Swap by swap through a minibinder interface

The target was a polyketide synthase dehydratase domain-containing protein from Actinoalloteichus.

Target sequence: WLQPTGLSGNPGRLGLEASEHPLLGAVLGLAGSGDLALTGRVSLDSWPWLADHQVLGSVLVPGAALADLALYAGQQSGCPVLEELTLEAPLVLRENEKPTVQIVVEAGEDSGRSTINIHSRRTGDDDWVRHATGVLA

Starting binder sequence: GPPRRLILRAESPEQLRLLAPGFDLLIENYGLEIVVELGGREVMRVDSPNHSDEEIERRFRRAIRALQ

Predicted starting complex, target first:
């Protein structure tokens, strides 16, 4: 039985681009729209800064953490300035949860500005929840 | 040049409280001036990482009270 030479879940083997970000490990250009999606599974273990703000085994993810993710996504999309970020539904991380976070930078914006959206979905849920929207330049 | 400005928007006092942690981290790491709006009205402006999370939260509580 031959063992695979790469690690299971390597983004390149799935047609995705790898990212150096500890949380947003995969990058994907969406066909048709040209949007850029950044994705990864997030937990209190993988986000040490948030673990310091844990109360009773959970954390309410602060807006600054979402802004930090948005700034990274902007750098990856060639729009490194985050001009504004509007908070929507709160993101709560509980112990032993690894929700999928997805950040989409929308293509086709005029004037060099792009809309960014931050969503998450818990394992086993059908629906995504939007936590923030913003403008990158 | 001048620091880059980030506008953080909340539409409710509950959302505003989500903004309090981490201002010093954002300002220090990215060189930002942070402007915070609640319901379209500027309620805070910070351009220095010398403010603790507790101080920012206190200023938010004061701003919320002033709108009631």
């Amino acid at each position: 039985w031959l063992q695979p030479t790469g690690l299971s879940g390597n983004p390149g083997r799935l047609g995705l681009e790898a990212s150096e970000h500890p949380l947003l490990g995969a990058v994907l250009g969406l066909a048709g729209s040209g949007d850029l999606a950044l994705t990864g599974r997030v937990s209190l273990d993988s986000w040490p800064w948030l673990a310091d703000h844990q109360v009773l085994g959970s954390v309410l993810v602060p807006g600054a953490a979402l802004a930090d993710l948005a700034l990274y996504a902007g750098q990856q999309s060639g729009c490194p300035v985050l001009e504004e970020l509007t908070l929507e539904a709160p993101l709560v991380l509980r112990e032993n949860e690894k929700p999928t976070v997805q950040i989409v930078v929308e293509a086709g914006e005029d004037s060099g500005r792009s809309t960014i959206n931050i969503h998450s979905r818990r394992t086993g849920d059908d629906d995504w929840v939007r936590h923030a929207t913003g403008v990158l330049a | 040049g001048p620091p880059r400005r980030l506008i953080l928007r909340a539409e409710s006092p509950e959302q505003l409280r989500l903004l309090a942690p981490g201002f010093d981290l954002l300002i220090e790491n990215y060189g930002l001036e942070i402007v915070v709006e609640l319901g379209g009205r500027e309620v805070m402006r910070v351009d220095s990482p010398n403010h603790s999370d507790e101080e920012i939260e206190r200023r938010f509580r004061r701003a919320i009270r002033a709108l009631q």

Every structure and change in binding described here was predicted, not measured.

The first mutant changed binder leucine 6 to asparagine and leucine 18 to lysine. Leu6, on the first strand, had rested against target Leu82 and Glu84. Binder Leu18, on the first helix, had touched target Leu60, Leu87 and Pro90 and shared a backbone hydrogen bond with Gly63. With these swaps, the complex was predicted to form far less readily. No reliable pose emerged, though polar groups probably suited those largely nonpolar surroundings poorly. The starting design remained the parent sequence, the best so far and the basis for the next mutant.

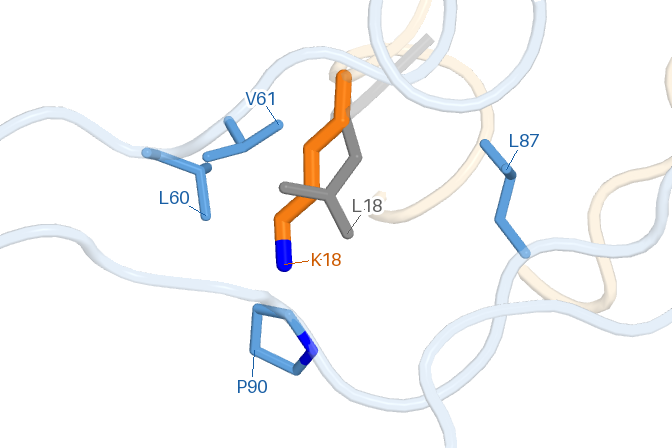
Binder leucine 18 to lysine near target Leu60, Leu87 and Pro90, with the old side chain gray, the new one orange and target residues blue. Each close-up shows one of several predicted models, with close polar atoms joined by dashes; some don't hold up in repeat predictions, and the text doesn't count them.

Next came binder arginine 4 to proline and tyrosine 30 to histidine. Arg4, on the first strand, had touched target Val81, while binder Tyr30, on the second helix, had hydrogen-bonded to target Asp68 and leaned on Asp68 and Leu71. Once both were introduced, the design became a weaker binder in the prediction. Proline only grazed Val81, and histidine kept the hydrogen bond but packed against Leu71 alone. Either thinner contact might have mattered, and proline generally fits strands poorly.

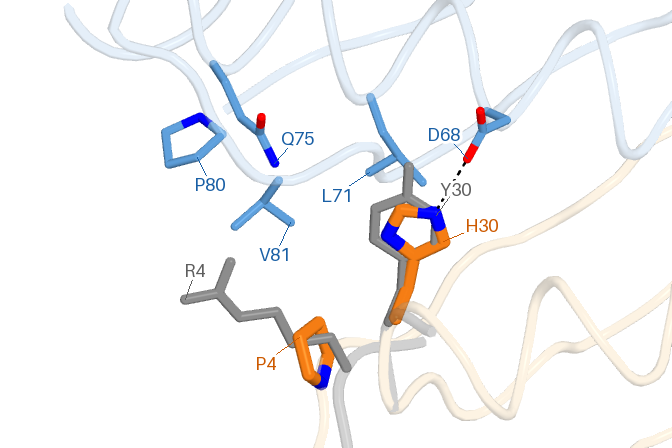
Binder tyrosine 30 to histidine and arginine 4 to proline, with target Asp68, Leu71 and Val81.

The third mutant swapped binder proline 21 to tyrosine and aspartate 53 to histidine. The proline, in a loop, had met target Pro62, and the aspartate, on the third helix, had brushed the target's His53. With these in place, predicted binding fell. Tyrosine reached both target residues, the new histidine held no lasting contact, and binder Leu26 gained target Asp68. These contacts did not explain the decline.

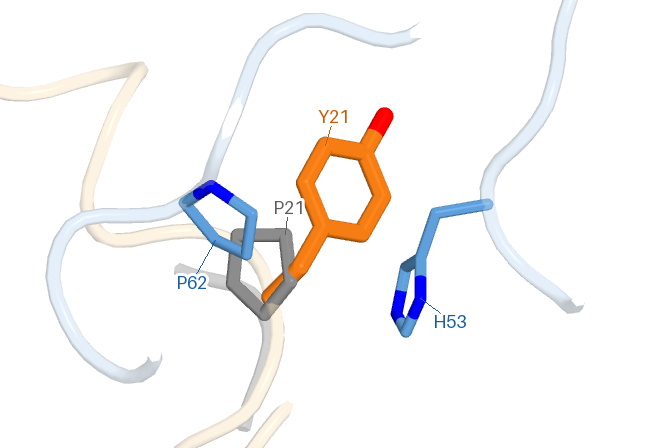
Binder proline 21 to tyrosine, with target His53 and Pro62.

Binder leucine 6 to isoleucine was then paired with arginine 9 to asparagine. Leu6 had touched target Leu82 and Glu84. On the same strand, Arg9 had formed a salt bridge to target Glu84, packing contacts with Glu84 and Thr86, and backbone hydrogen bonds with Leu85 and Leu87. The modelled variant seemed to bind far less strongly than the parent sequence. Its placement was uncertain, so disrupted pairing between the binder and target strands was only a possible cause.

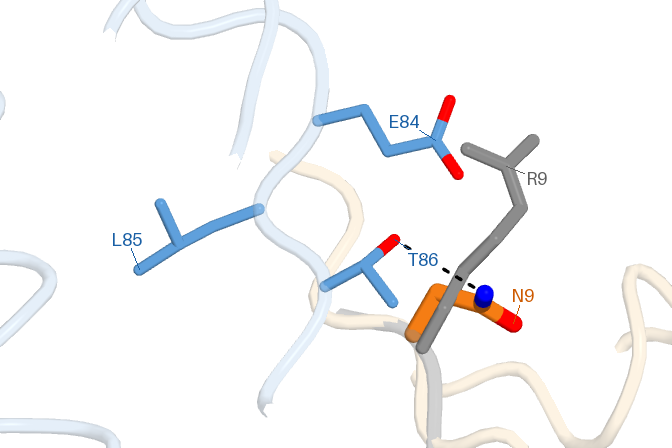
Binder arginine 9 to asparagine, with target Glu84, Leu85 and Thr86.

The fifth mutant changed binder isoleucine 7 to arginine and leucine 8 to phenylalanine. The isoleucine had touched target Glu84 and made backbone hydrogen bonds with Glu83 and Leu85, while the leucine had rested on target Leu85. The complex was predicted to form more readily, and this mutant became the parent sequence. Arginine kept the old contacts and added a salt bridge to Glu84. Phenylalanine spread across target Gly63, Ala67, Leu85 and Leu87. Charge pairing, fuller packing or both apparently outweighed losses elsewhere, including binder Gln15's hydrogen bonds to the target backbone.

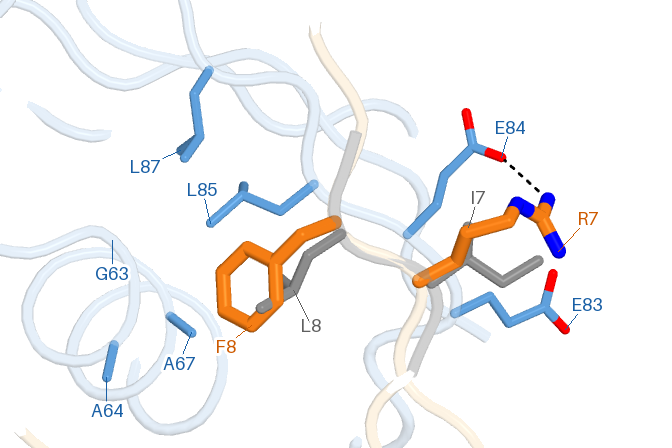
Binder isoleucine 7 to arginine and leucine 8 to phenylalanine, with target Gly63, Ala67, Glu84 and Leu85.

Binder leucine 6 to phenylalanine and arginine 7 to asparagine followed, replacing the side chains that had met target Leu82 and newly bridged to Glu84. Once these were introduced, the design became a far weaker predicted binder. It had no dependable pose, so crowding by the ring and loss of the charge remained guesses.

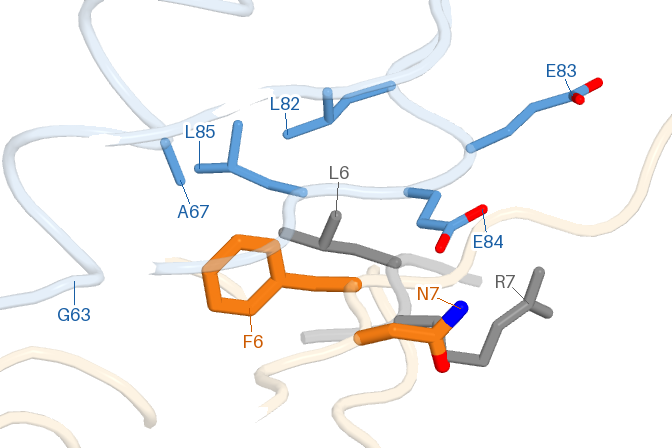
Binder leucine 6 to phenylalanine and arginine 7 to asparagine, with target Leu82, Glu83 and Glu84.

On the binder's second helix, the next mutant swapped phenylalanine 23 to leucine and asparagine 29 to arginine. The phenylalanine had lain against target Ala64, and the asparagine had lacked a consistent partner. With both in place, predicted binding rose, and they were carried into the parent sequence. Leucine only skimmed Ala64, but arginine formed a salt bridge with target Asp68. Binder Gln15 regained its hydrogen bonds to the backbone of target Leu87 and Glu88, while binder Phe8 lost Leu87. A long, positive side chain reaching an acid was a plausible reason, although neither swap was tested alone.

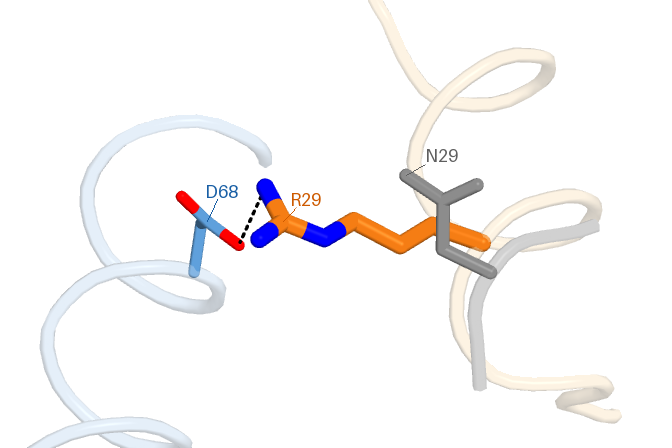
Binder asparagine 29 to arginine, with target Asp68.

The eighth mutant combined binder tyrosine 30 to histidine with isoleucine 56 to valine. The tyrosine had engaged target Asp68 and Leu71, whereas the isoleucine, on the third helix, had held no regular target contact. The complex was expected to form less readily. Histidine again kept the hydrogen bond and the Leu71 contact without packing against Asp68, and valine stayed off the interface. The repetition suggested that a hydrogen bond alone did not replace tyrosine.

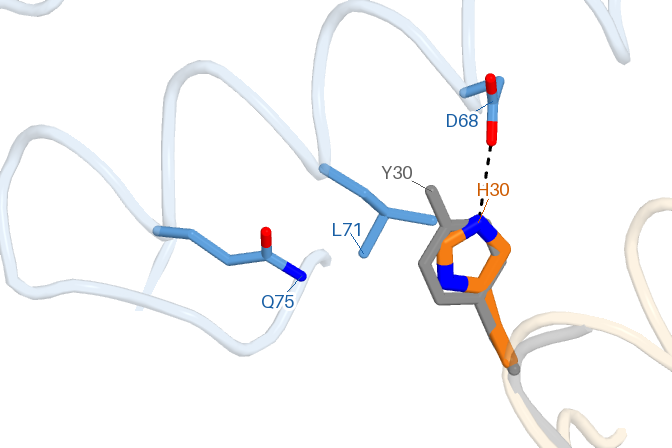
Binder tyrosine 30 to histidine, with target Asp68, Leu71 and Gln75.

Then came binder leucine 6 to isoleucine, beside target Leu82 and Glu84, and binder tyrosine 30 to leucine, beside target Asp68 and Leu71. Once these were made, the modelled binder became weaker. It also sat differently, with isoleucine just reaching target Leu85 and the new leucine meeting Leu82 and Leu85. Leucine's side chain cannot hydrogen-bond to Asp68, which may have contributed to the shift.

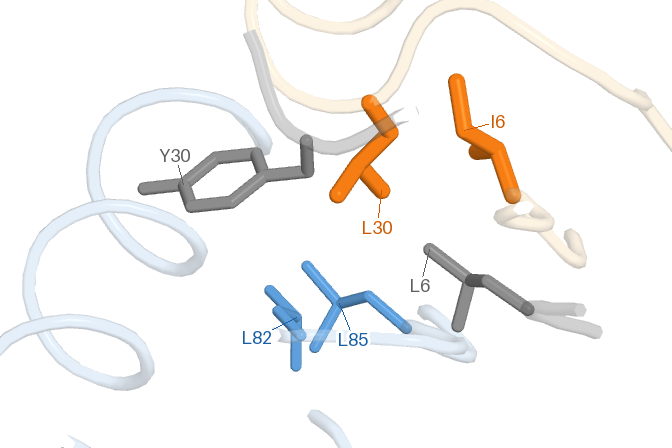
Binder tyrosine 30 to leucine and leucine 6 to isoleucine near target Leu82 and Leu85, with the old binder laid onto the new pose.

The tenth mutant changed binder leucine 19 to valine and tyrosine 30 to histidine. The leucine, on the first helix, had touched target Leu87, and the tyrosine target Asp68 and Leu71. With this pair in place, predicted binding fell steeply, leaving no trustworthy pose. Valine is shorter and less suited to helices, so it may have compounded any cost of the histidine.

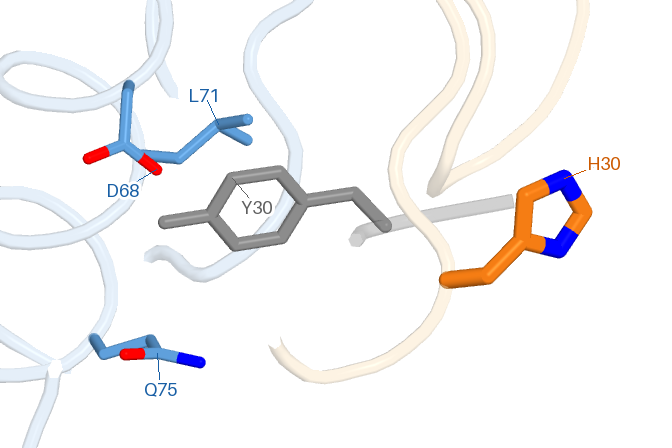
Binder tyrosine 30 to histidine, beside target Asp68, Leu71 and Gln75.

Binder leucine 25 to phenylalanine and tyrosine 30 to glutamine both altered the second helix, where the leucine had met target Trp49 and the tyrosine target Asp68 and Leu71. In the prediction, this variant seemed to bind far less strongly than the parent sequence. Phenylalanine found no stable partner, glutamine kept only Leu71, and binder Leu26 also lost Asp68. A loosened hold around that acid was a likely contributor.

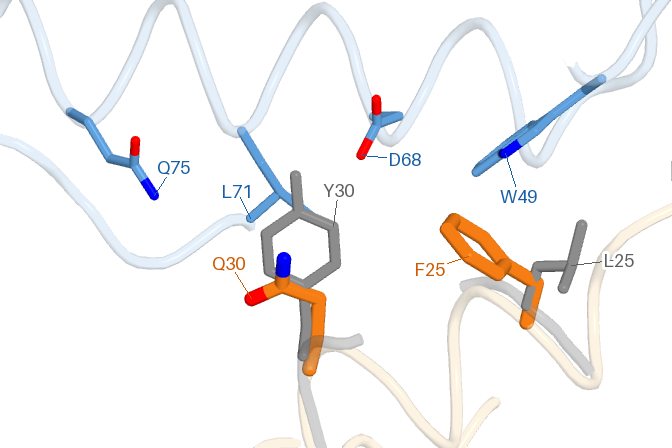
Binder tyrosine 30 to glutamine and leucine 25 to phenylalanine, with target Trp49, Asp68 and Leu71.

The twelfth mutant swapped binder leucine 6 to phenylalanine and phenylalanine 8 to threonine. The former position had touched target Leu82 and Glu84, the latter Gly63, Ala67 and Leu85. The complex was predicted to form far less readily and could not be placed reliably. Small, polar threonine may have left a gap, and both mutants with a ring at position 6 had now fared badly.

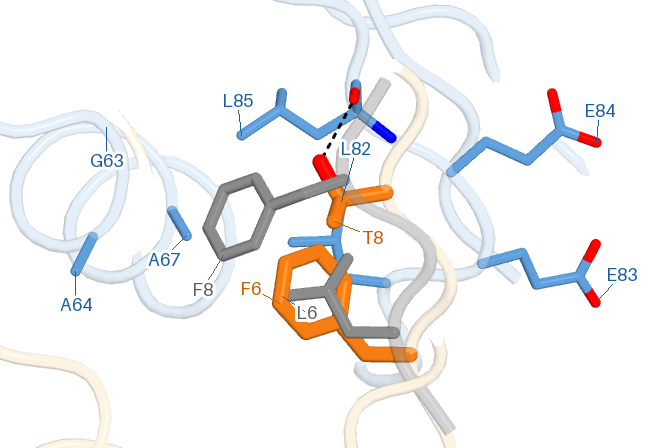
Binder leucine 6 to phenylalanine and phenylalanine 8 to threonine, with target Gly63, Ala67, Leu82 and Leu85.

Binder leucine 6 to methionine came with leucine 32 to valine. Leu6 had met target Leu82 and Glu84, while binder Leu32, on the second strand, had grazed target Leu71. Once these were introduced, the binder was predicted to be neither appreciably tighter nor weaker. Methionine retained Leu82, and valine had no lasting contact. Binder Phe8 stopped packing against target Gly63, as did binder Leu26 and Tyr30 against Asp68, though the tyrosine's hydrogen bond survived. Flexible, nonpolar methionine apparently stood in for leucine, and lost Asp68 packing alone seemed insufficient to explain the earlier histidine results.

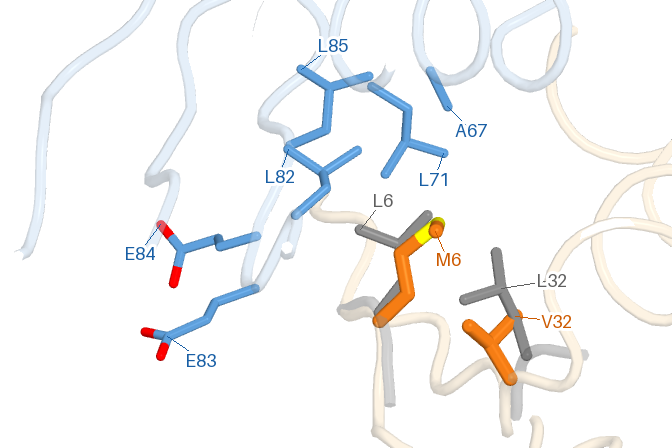
Binder leucine 6 to methionine and leucine 32 to valine, with target Leu71, Leu82 and Glu84.

The next mutant changed binder leucine 25 to alanine and aspartate 53 to histidine. The leucine had touched target Trp49, and in this parent sequence the aspartate had hydrogen-bonded to target His53. With both in place, computed binding stayed about level. Neither new residue kept a steady contact, suggesting that both interactions were dispensable. The parent sequence was retained, as after any tie.

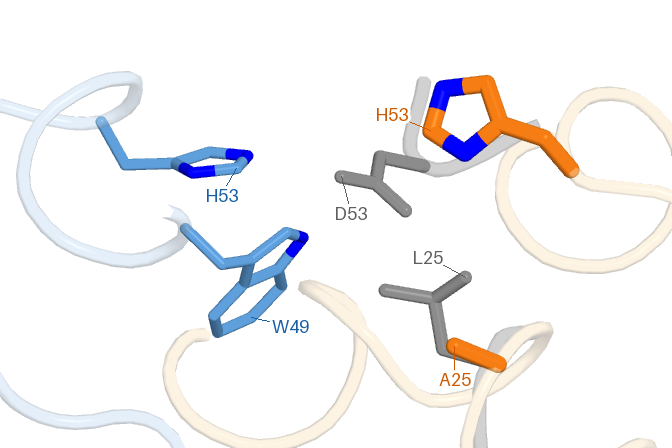
Binder leucine 25 to alanine and aspartate 53 to histidine, with target Trp49 and His53.

Binder arginine 4 to lysine and leucine 19 to glutamine replaced residues that had rested on target Val81 and Leu87, respectively. The modelled variant seemed to bind far less strongly than the parent sequence. Both contacts persisted, and glutamine added a hydrogen bond to the backbone of target Gly63. However, binder Leu18 lost its own backbone bond to Gly63, and binder Leu26 lost target Asp68. The new polar group may have displaced a more useful interaction.

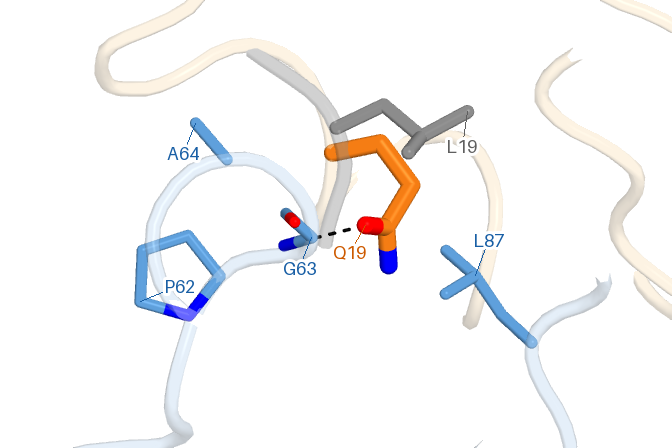
Binder leucine 19 to glutamine, with target Gly63 and Leu87.

The sixteenth mutant swapped binder proline 21 to arginine and leucine 26 to methionine. The proline had touched target His53 and Pro62, and the leucine target Ala64, Ala67 and Asp68. Once these were introduced, the design became a weaker predicted binder. Arginine kept only His53 and methionine only the alanines, although binder Leu19 gained target Gly63. Both mutants lacking Pro21 had declined, so its rigidity may have helped shape the loop.

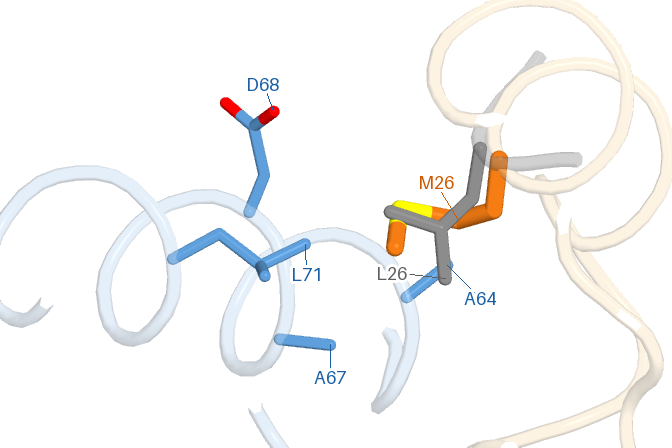
Binder leucine 26 to methionine, with target Ala64, Ala67 and Asp68.

Binder arginine 9 to lysine was combined with leucine 26 to arginine. Arg9 had bridged to target Glu84, touched Thr86 and bonded to the backbone of Leu85 and Leu87, while binder Leu26 had covered target Ala64, Ala67 and Asp68. The complex was predicted to form far less readily. In a changed pose, lysine met target Thr86 and Glu88 and kept the Leu87 bond but lost Glu84 and Leu85. The new arginine merely brushed target His53. Lysine's shorter reach, a charge facing the alanines, or both could have been responsible.

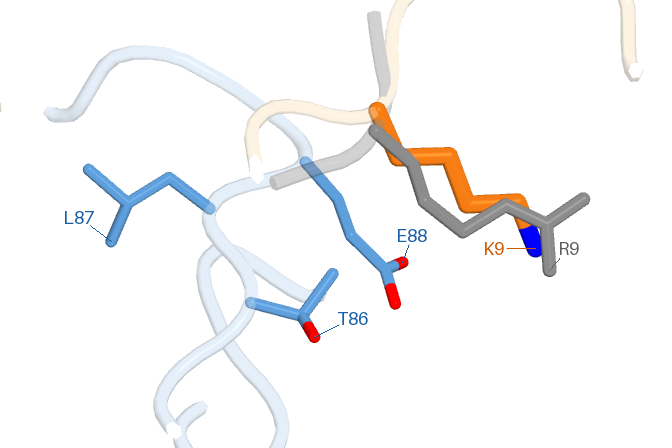
Binder arginine 9 to lysine near target Thr86, Leu87 and Glu88, with the old binder laid onto the new pose.

Another mutant changed binder phenylalanine 8 to tyrosine and leucine 18 to methionine. The ring had covered target Gly63, Ala67 and Leu85, and the leucine had touched target Leu60 and shared a backbone bond with Gly63. Once these were introduced, the modelled binder was about as tight as before. Tyrosine hydrogen-bonded to the backbone of target Gly63 and Ala64 and lay against Gly63 and Leu87. Methionine met target Leu60 and Pro62 without the backbone bond, and binder Arg7 regained packing against target Glu84. Gains and losses presumably balanced.

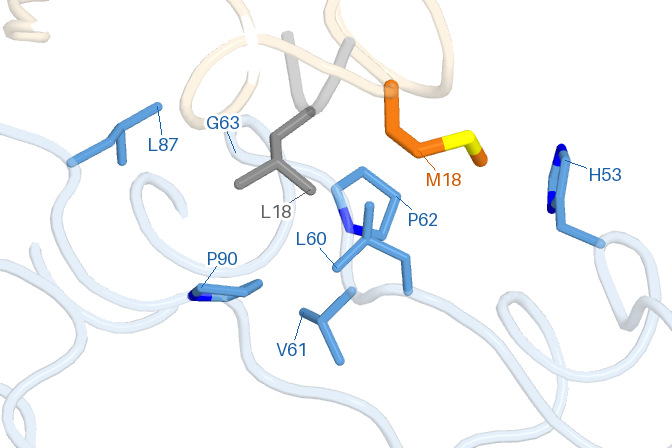
Binder leucine 18 to methionine, with target Leu60, Pro62 and Gly63.

The best design overall was the seventh mutant, predicted to bind better than the start through a confidently modelled interface. It carried isoleucine 7 to arginine, leucine 8 to phenylalanine, phenylalanine 23 to leucine and asparagine 29 to arginine.

Final binder sequence: GPPRRLRFRAESPEQLRLLAPGLDLLIERYGLEIVVELGGREVMRVDSPNHSDEEIERRFRRAIRALQ

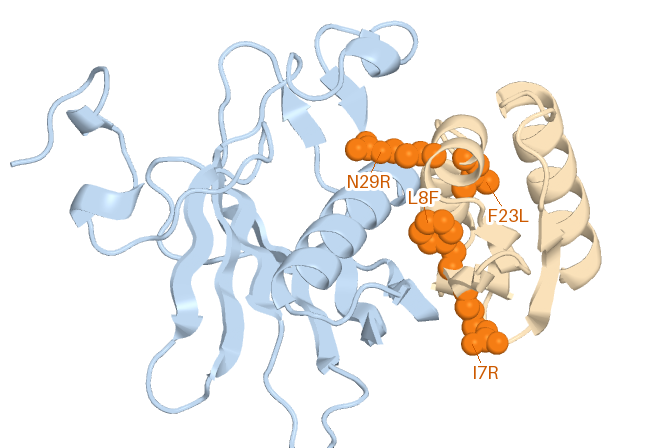
The whole final complex, with the target pale blue, the binder pale orange and side chains that differ from the start as orange spheres.

The predictions favored a binder strand paired, through the backbone of positions 7 and 9, with target Glu83, Leu85 and Leu87. Arginine suited both positions, near target Glu84, although only binder Arg9 kept its salt bridge in the final design. They also favored leucine or methionine at binder position 6, an aromatic ring at 8, leucine or methionine at 18, leucine at 19 and 26, and proline at 21. Around target Asp68 and Leu71, the preferred combination was binder Arg29 for charge and Tyr30 for hydrogen bonding and packing. Binder positions 25 and 53 seemed less important.

The predictions disfavored polar or charged replacements for binder leucines 6, 18, 19 and 26, isoleucine or phenylalanine at 6, threonine at 8, and every tested replacement of Arg9 or Tyr30. Because all swaps came in pairs, each preference remained an inference.